User: I have a MarR family winged helix-turn-helix transcriptional regulator from Roseobacter, possibly just one domain of it, and a 94-residue minibinder.

Target: MKPTTTDKDGHLRLQDQVCFSLYSASRMVTKAHGLLLKELGVTYPQYLALLMLWEQDGILVSEIAAALEIDAGTATPLMQRLEKLGLVERVRCDQDERRVRVYLTALGKASYDKALSVPDGLGEAMGLDPENARRLVAEMQMIKAQITKWLDPEQT

Starting design: SIKEEVLDALQDLAVGGAKYMLKSDDPQDKKDFKELYKRVIALRKAIRSSKVSKKEKRKLFDAYLKALSKFIGKGVKEDDVKEAIKIMEKYLAQ

In silico complex, binder last:
Amino acid sequence: MKPTTTDKDGHLRLQDQVCFSLYSASRMVTKAHGLLLKELGVTYPQYLALLMLWEQDGILVSEIAAALEIDAGTATPLMQRLEKLGLVERVRCDQDERRVRVYLTALGKASYDKALSVPDGLGEAMGLDPENARRLVAEMQMIKAQITKWLDPEQT
Amino acid sequence: SIKEEVLDALQDLAVGGAKYMLKSDDPQDKKDFKELYKRVIALRKAIRSSKVSKKEKRKLFDAYLKALSKFIGKGVKEDDVKEAIKIMEKYLAQ
Repeated sequence: MKPTTTDKDGHLRLQDQVCFSLYSASRMVTKAHGLLLKELGVTYPQYLALLMLWEQDGILVSEIAAALEIDAGTATPLMQRLEKLGLVERVRCDQDERRVRVYLTALGKASYDKALSVPDGLGEAMGLDPENARRLVAEMQMIKAQITKWLDPEQT
Repeated sequence: SIKEEVLDALQDLAVGGAKYMLKSDDPQDKKDFKELYKRVIALRKAIRSSKVSKKEKRKLFDAYLKALSKFIGKGVKEDDVKEAIKIMEKYLAQ
């Protein structure tokens, strides 16, 4: 499969790059989330962390980092900013101070109601119906799986 | 456990206050919730700590109840407060 297309003359053009299309779309989605998340007052990565905590409270910072596919150097400041916003508290384990659990505050739990409109707003912004959204998710997951396999074929 | 039961009860009441505050246009409700927010965090932290005495936990609980009282009828039911008091006393008695 060719990740990059060319015009009829064989020239590489930015507009024909599949990988740039993914990059550009991701940046635009993040920008749209910034507008939709204004009432909640969080960035898109902070919103993703809250989604995890609304499903299961008391998650380790390392577990959040793994799920969001970011390293610890990125995850820790992300959680500190959520704590500064008053939405979470970080609690070091008594037996292992390197293990930090993240808990929703009362404000963080109550803020879930403000987030309920975000998925519909993003769907409107992207012009996606549910069928096309599900298909797009499947295609992105397939690309990630293929690259993961290519990077480390022994991991299958 | 009774410890987790009290932690959950205290948080659930504060969430009721938070939900009311978030829908309110009254600046006083925002001020009152700022106090409740501080008190619930301090009390739950004390309950989780092995270093905090029962006497100090009781002092923090009294401060929490004072802050919480501003939200009775405002997202917090009086009967639920009475139940939380029972749970807290059971926790402190062990």

How does this design sit on the target?

Expert: It leans on the target with its first two helices. From the first, Gln11 hydrogen-bonds to the backbone of target Leu104, while Val15, Lys19 and Leu22 lie along the target helix bearing Ala106, Leu107, Lys109 and Ala110. From the second, Phe33 and Tyr37 meet target Leu107, and Arg48 forms a salt bridge with Glu89 on a target strand. All structures here are computed rather than measured, as are the binding changes, which express how a prediction model rates each variant's interface.

User: What happens with glutamate in place of Lys19 and glutamine in place of Leu22?

Expert: Both original residues touch target Ala110, and Leu22 also meets Leu107. The pair is predicted to diminish binding sharply, leaving no reliable bound structure. Glutamate may be repelled by target Asp113, and glutamine puts a polar group on a hydrophobic patch, but their effects cannot be separated.

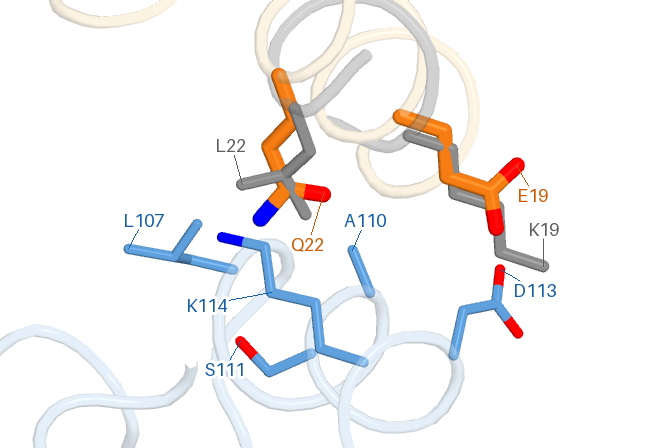
Glutamate in place of Lys19 and glutamine in place of Leu22 near Leu107, Ala110 and Asp113, with old side chains gray, new ones orange and target residues blue. Dashes in these pictures mark polar contacts in a single prediction; the description keeps to bonds found in a majority of the models.

User: And histidine in place of Lys19, on its own?

Expert: Again this replaces the lysine lying against target Ala110. Predicted binding is essentially unchanged. Histidine keeps that contact, suggesting that the position can manage without a full positive charge.

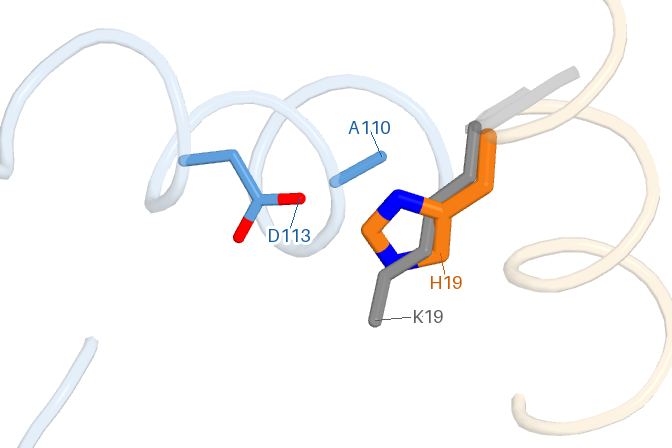
Histidine in place of Lys19, beside target Ala110 and Asp113.

User: What about alanine in place of Val15?

Expert: Val15 rests on target Ala106 and Lys109. The variant is expected to bind about as well as the start. Alanine reaches the same residues, binder Gln11 adds contacts with target Thr105 and the Ala106 backbone, and binder Asp12 pairs with Lys109. These gains may offset the smaller side chain.

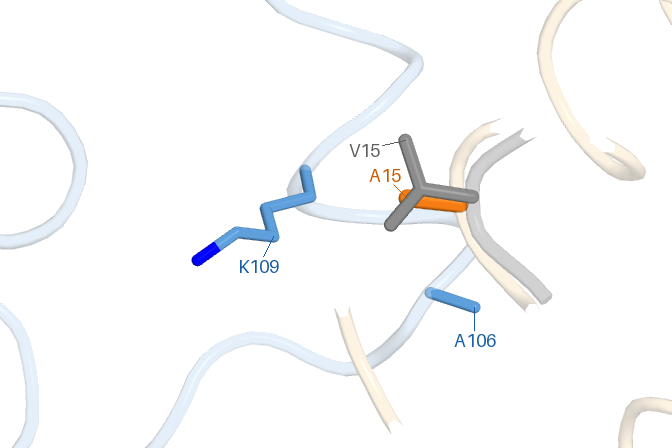
Alanine in place of Val15, with target Ala106 and Lys109.

User: Suppose we put leucine in place of both Ala18 and Phe33?

Expert: Ala18 only grazes target Ala106, Leu107 and Ala110, while Phe33 presses on Leu107. This is expected to be a much weaker binder, and the model cannot place it with confidence. Leucine may crowd the target helix at position 18, cover Leu107 less well at position 33, or both.

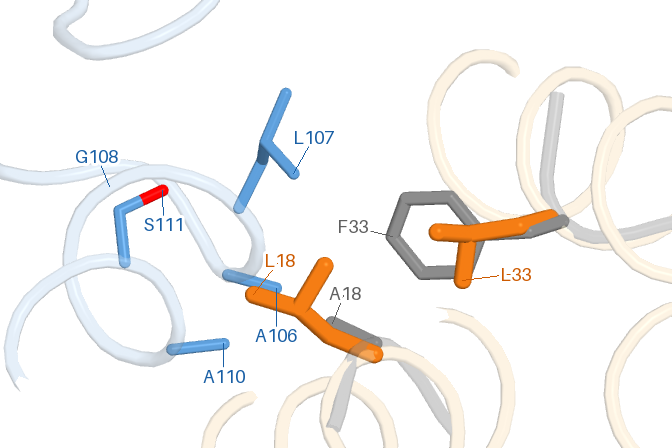
Leucine in place of Ala18 and Phe33, overlaid on the earlier design's pose near target Ala106, Leu107 and Ala110.

User: How about glutamine in place of Met21, with isoleucine in place of Tyr37?

Expert: Met21 brushes target Leu107. Tyr37 hydrogen-bonds to the backbone of target Gly86 and touches Gly86, Thr105 and Leu107. Predicted binding stays about level. Gln21 remains marginal, and Ile37 gives up the hydrogen bond but contacts Ala106 and Leu107. Binder Ile41 now meets target Thr105, and binder Ser50 hydrogen-bonds to target Asp94, so the tyrosine's contribution appears replaceable.

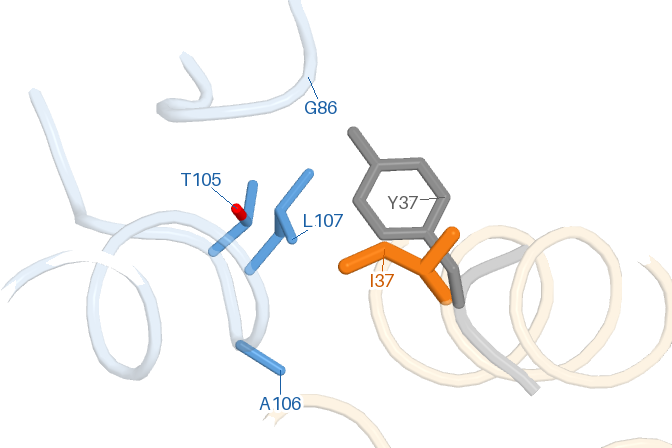
Isoleucine in place of Tyr37, among target Gly86, Thr105, Ala106 and Leu107.

User: What does tyrosine in place of Gln11 do?

Expert: Besides bonding to the target's Leu104 backbone, Gln11 lies against Ala106 and Lys109. The substitution is predicted to diminish binding greatly. No dependable pose emerges, plausibly because a rigid ring is too bulky to sit where the amide meets the backbone.

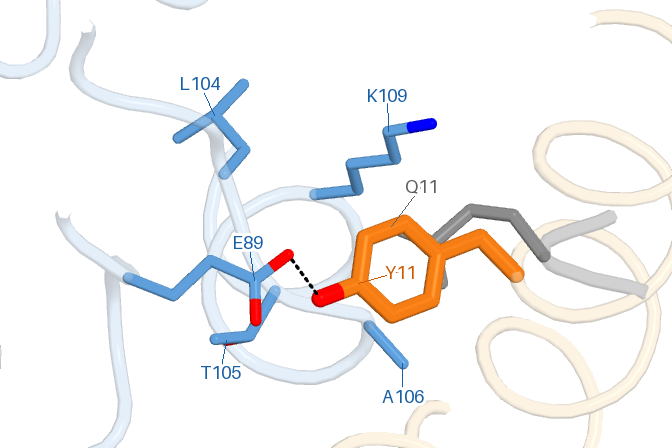
Tyrosine in place of Gln11, near target Leu104, Thr105, Ala106 and Lys109.

User: And asparagine in place of Ser49?

Expert: Ser49 is in a binder loop and has no consistent contact with the target. The prediction shows no real change in binding, and asparagine makes no lasting contact either. Binder Val15 gains target Ala110 and binder Lys19 pairs with target Asp113, without evident benefit.

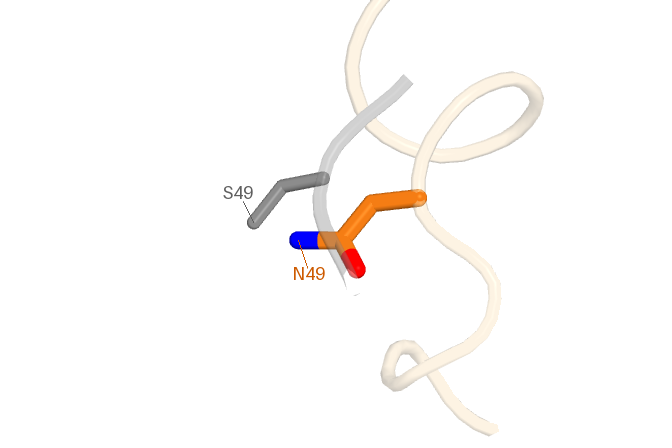
Asparagine in place of Ser49, with no target residue close enough to draw.

User: What if alanine in place of Val15 comes with lysine in place of Arg44?

Expert: Val15 sits on target Ala106 and Lys109, and Arg44 just reaches target Glu89. Together the substitutions are expected to make a weaker binder. Yet Ala15 keeps its contacts, Lys44 forms a salt bridge with Glu89, and binder Gln11 gains backbone hydrogen bonds to target Thr105 and Ala106. The contacts do not explain the loss. Since Ala15 alone is neutral, suspicion falls on the lysine or the combination.

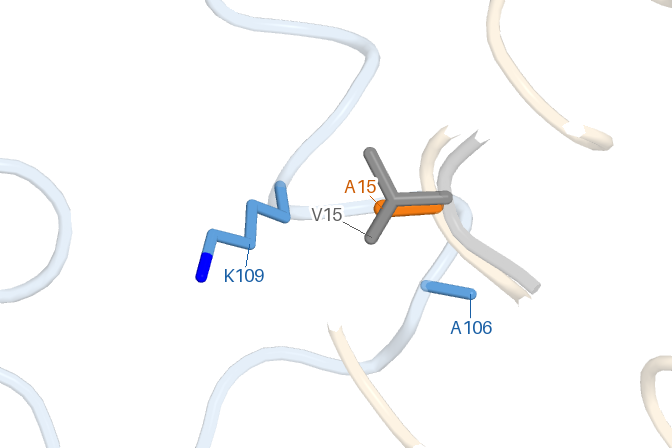
Alanine in place of Val15, next to target Ala106 and Lys109.

User: How does tyrosine in place of Ala18 fare?

Expert: This alanine faces target Ala106, Leu107 and Ala110, scarcely touching them. Predicted binding drops steeply, and the complex has no trustworthy arrangement. Both variants that enlarge this residue fare badly, which suggests that the helices approach too closely here for a big side chain.

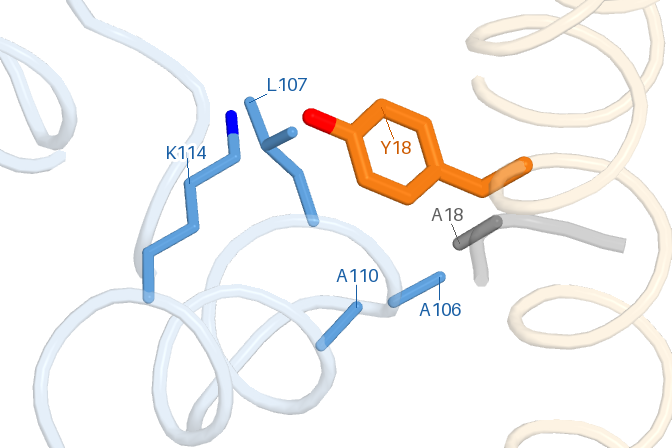
Tyrosine in place of Ala18, facing target Ala106, Leu107, Ala110 and Lys114.

User: What about phenylalanine in place of Lys19 and isoleucine in place of Arg48?

Expert: Lys19 contacts target Ala110, and Arg48 supplies the salt bridge to target Glu89. A far weaker binder is expected, with no settled pose. Isoleucine cannot pair with an acid, and phenylalanine may suit the surroundings of target Asp113 poorly. Either could be responsible.

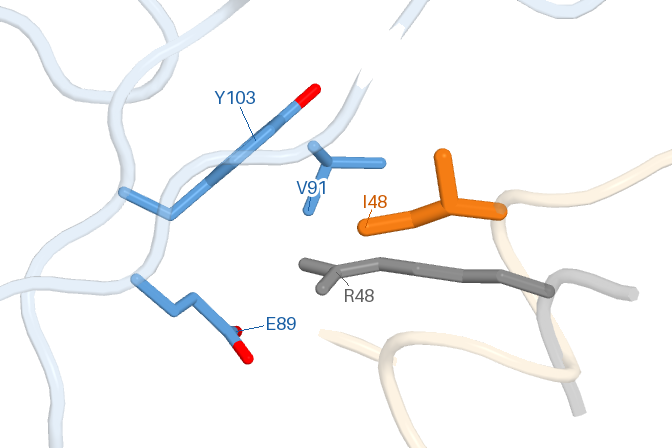
Isoleucine in place of Arg48, near target Glu89, Val91 and Tyr103.

User: And alanine in place of both Val15 and Arg48?

Expert: These residues touch separate patches, Val15 at target Ala106 and Lys109, and Arg48 at target Glu89. The pair is predicted to diminish binding severely, and the binder's placement becomes uncertain. Because Ala15 is tolerated alone, losing the arginine is the likelier cause.

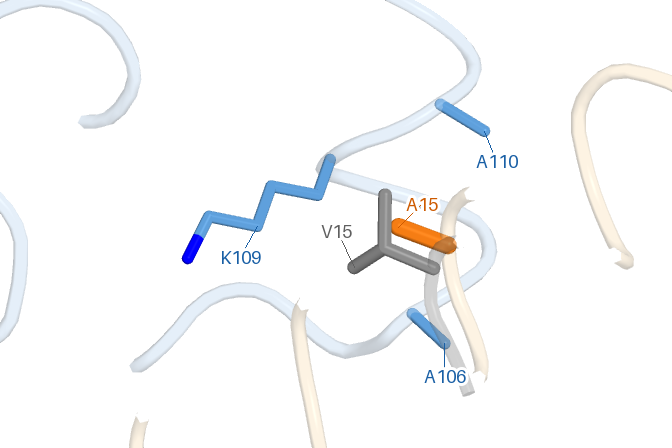
Alanine in place of Val15, with target Ala106, Lys109 and Ala110.

User: What comes of asparagine in place of Gln11, plus lysine in place of Ser50?

Expert: Gln11 bonds to the target's Leu104 backbone and touches Ala106 and Lys109, while Ser50, in a loop, has no regular partner. This variant is predicted to boost binding, and it replaces the start as the best design so far. Asn11 hydrogen-bonds to the backbones of both Leu104 and Ala106 and touches Thr105, while Lys50 skims target Asp94.

Binder Asp12 and Lys19 form salt bridges with target Lys109 and Asp113, and binder Val15 reaches Ala110. Binder Tyr37, though, loses its Gly86 hydrogen bond and its Leu107 contact. The shorter amide may seat the first helix better, but neither substitution is tested alone.

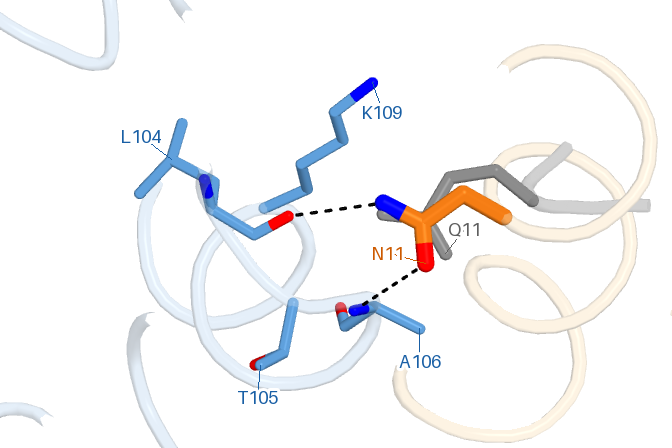
Asparagine in place of Gln11, beside target Leu104, Thr105, Ala106 and Lys109.

User: Keeping Asn11 and Lys50, what does histidine in place of Tyr37 do?

Expert: In this design Tyr37 lies against target Gly86 and Thr105. With histidine, it is expected to be a stronger binder, so His37 joins the best design so far. It keeps both contacts, and binder Ile41 gains one with Thr105. With the tyrosine's hydrogen bond already gone, a smaller ring may let the second helix settle closer at little cost.

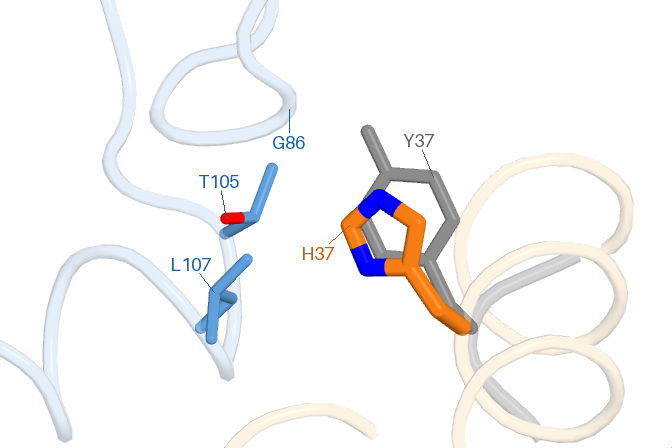
Histidine in place of Tyr37, near target Gly86, Thr105 and Leu107.

User: From there, what about isoleucine in place of Asp12?

Expert: Asp12 forms a salt bridge with target Lys109. The substitution is predicted to diminish binding. Isoleucine finds no stable partner, and binder Asn11 loses its hydrogen bond and packing with target Ala106. The charge pair probably helps hold its neighbor in position.

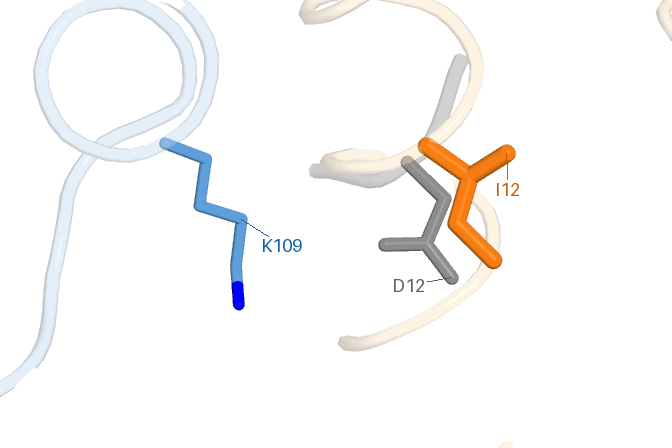
Isoleucine in place of Asp12, with target Lys109.

User: And arginine in place of His37, with glutamine in place of Arg44?

Expert: His37 touches target Gly86 and Thr105, and in the best design so far Arg44 has a salt bridge to target Glu89. This variant is expected to be a much weaker binder, and no convincing complex is found. Glutamine removes a charge facing Glu89, and arginine may be too long for position 37, though their shares are unknown.

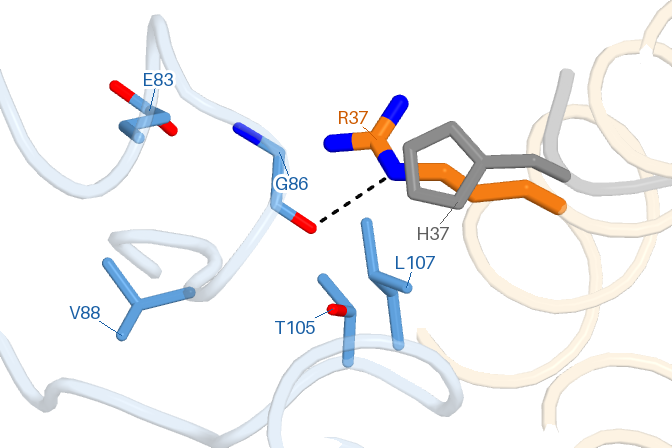
Arginine in place of His37, near target Glu83, Gly86, Thr105 and Leu107.

User: What about histidine in place of Lys50?

Expert: Lys50 makes only glancing contact with target Asp94. Binding is predicted to hold steady, so the lysine stays. Histidine touches Asp94 just as lightly, suggesting that this loop position contributes little directly.

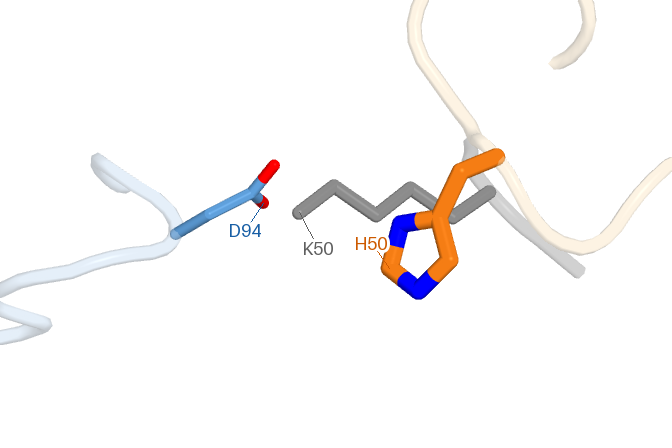
Histidine in place of Lys50, beside target Asp94.

User: What happens with threonine in place of Arg48?

Expert: Arg48 now both pairs with target Glu89 and lies on target Val91. The substitution is predicted to diminish binding markedly. Threonine holds neither contact. Farther away, binder Asn11 loses its backbone hydrogen bonds and binder Asp12 its salt bridge, so the arginine seems to steady the whole pose.

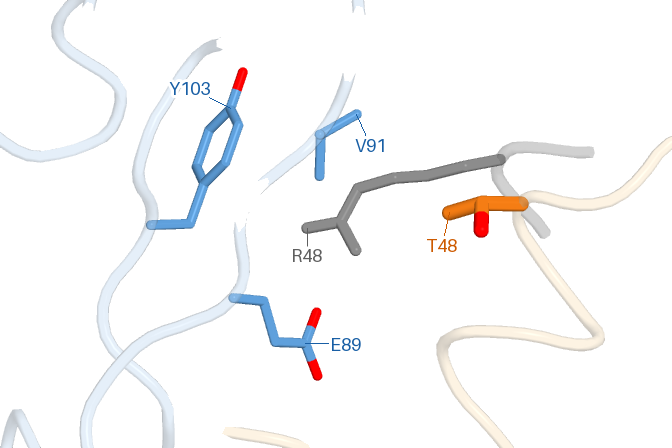
Threonine in place of Arg48, facing target Glu89, Val91 and Tyr103.

User: And methionine in place of Arg48?

Expert: This replaces the same arginine, which spans target Glu89 and Val91. A far weaker binder is expected. Methionine still touches Val91 but cannot form the salt bridge. Binder Asn11 also loses its hold on target Ala106, and binder Asp12 parts from target Lys109. Length and hydrophobic contact apparently cannot replace the arginine's charged tip.

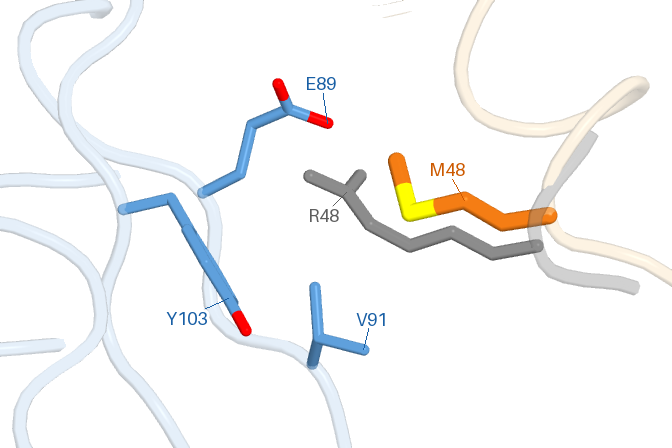
Methionine in place of Arg48, alongside target Glu89, Val91 and Tyr103.

User: Which design comes out best overall?

Expert: It is the one with asparagine in place of Gln11, histidine in place of Tyr37 and lysine in place of Ser50. It is expected to be a much stronger binder than the start, and its interface is modelled with confidence.

Final design: SIKEEVLDALNDLAVGGAKYMLKSDDPQDKKDFKELHKRVIALRKAIRSKKVSKKEKRKLFDAYLKALSKFIGKGVKEDDVKEAIKIMEKYLAQ

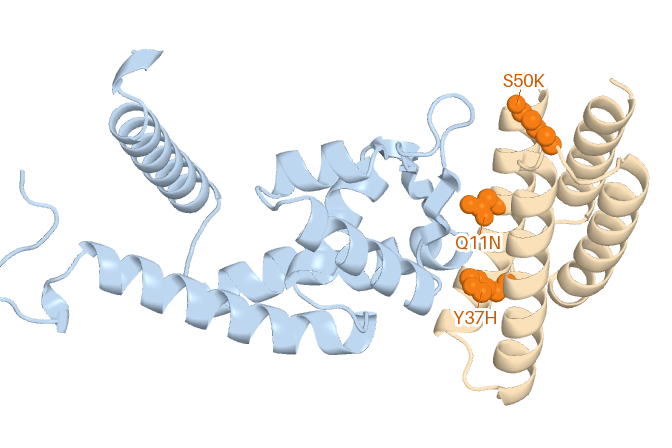
The whole final complex, with the target pale blue, the binder pale orange and the side chains that differ from the start as orange spheres.

User: So what does this target want from a binder?

Expert: The predictions favor polar anchors on either side of a close hydrophobic patch. At one side, binder Arg48 pairs with target Glu89 and covers Val91, supported by Arg44. At the other, binder Asn11 hydrogen-bonds to the target backbone at Leu104 and Ala106, while Asp12 pairs with target Lys109.

Along the target helix, the favored design uses nonpolar Val15, Leu22 and Phe33 to cover Ala106, Leu107 and Ala110, with a small alanine at binder position 18. Binder Lys19 reaches target Asp113, although histidine is tolerated there in the starting design. Binder position 37 favors histidine over tyrosine against target Gly86 and Thr105, with binder Ile41 packing alongside. Binder loop positions 49 and 50 appear permissive.

The clearest things to avoid are an uncharged residue at binder position 48, a bulky ring at 11 or 18, and loss of the acid at 12. Changes at binder positions 22, 33 and 44 also warrant caution, though their predicted losses come only from paired substitutions.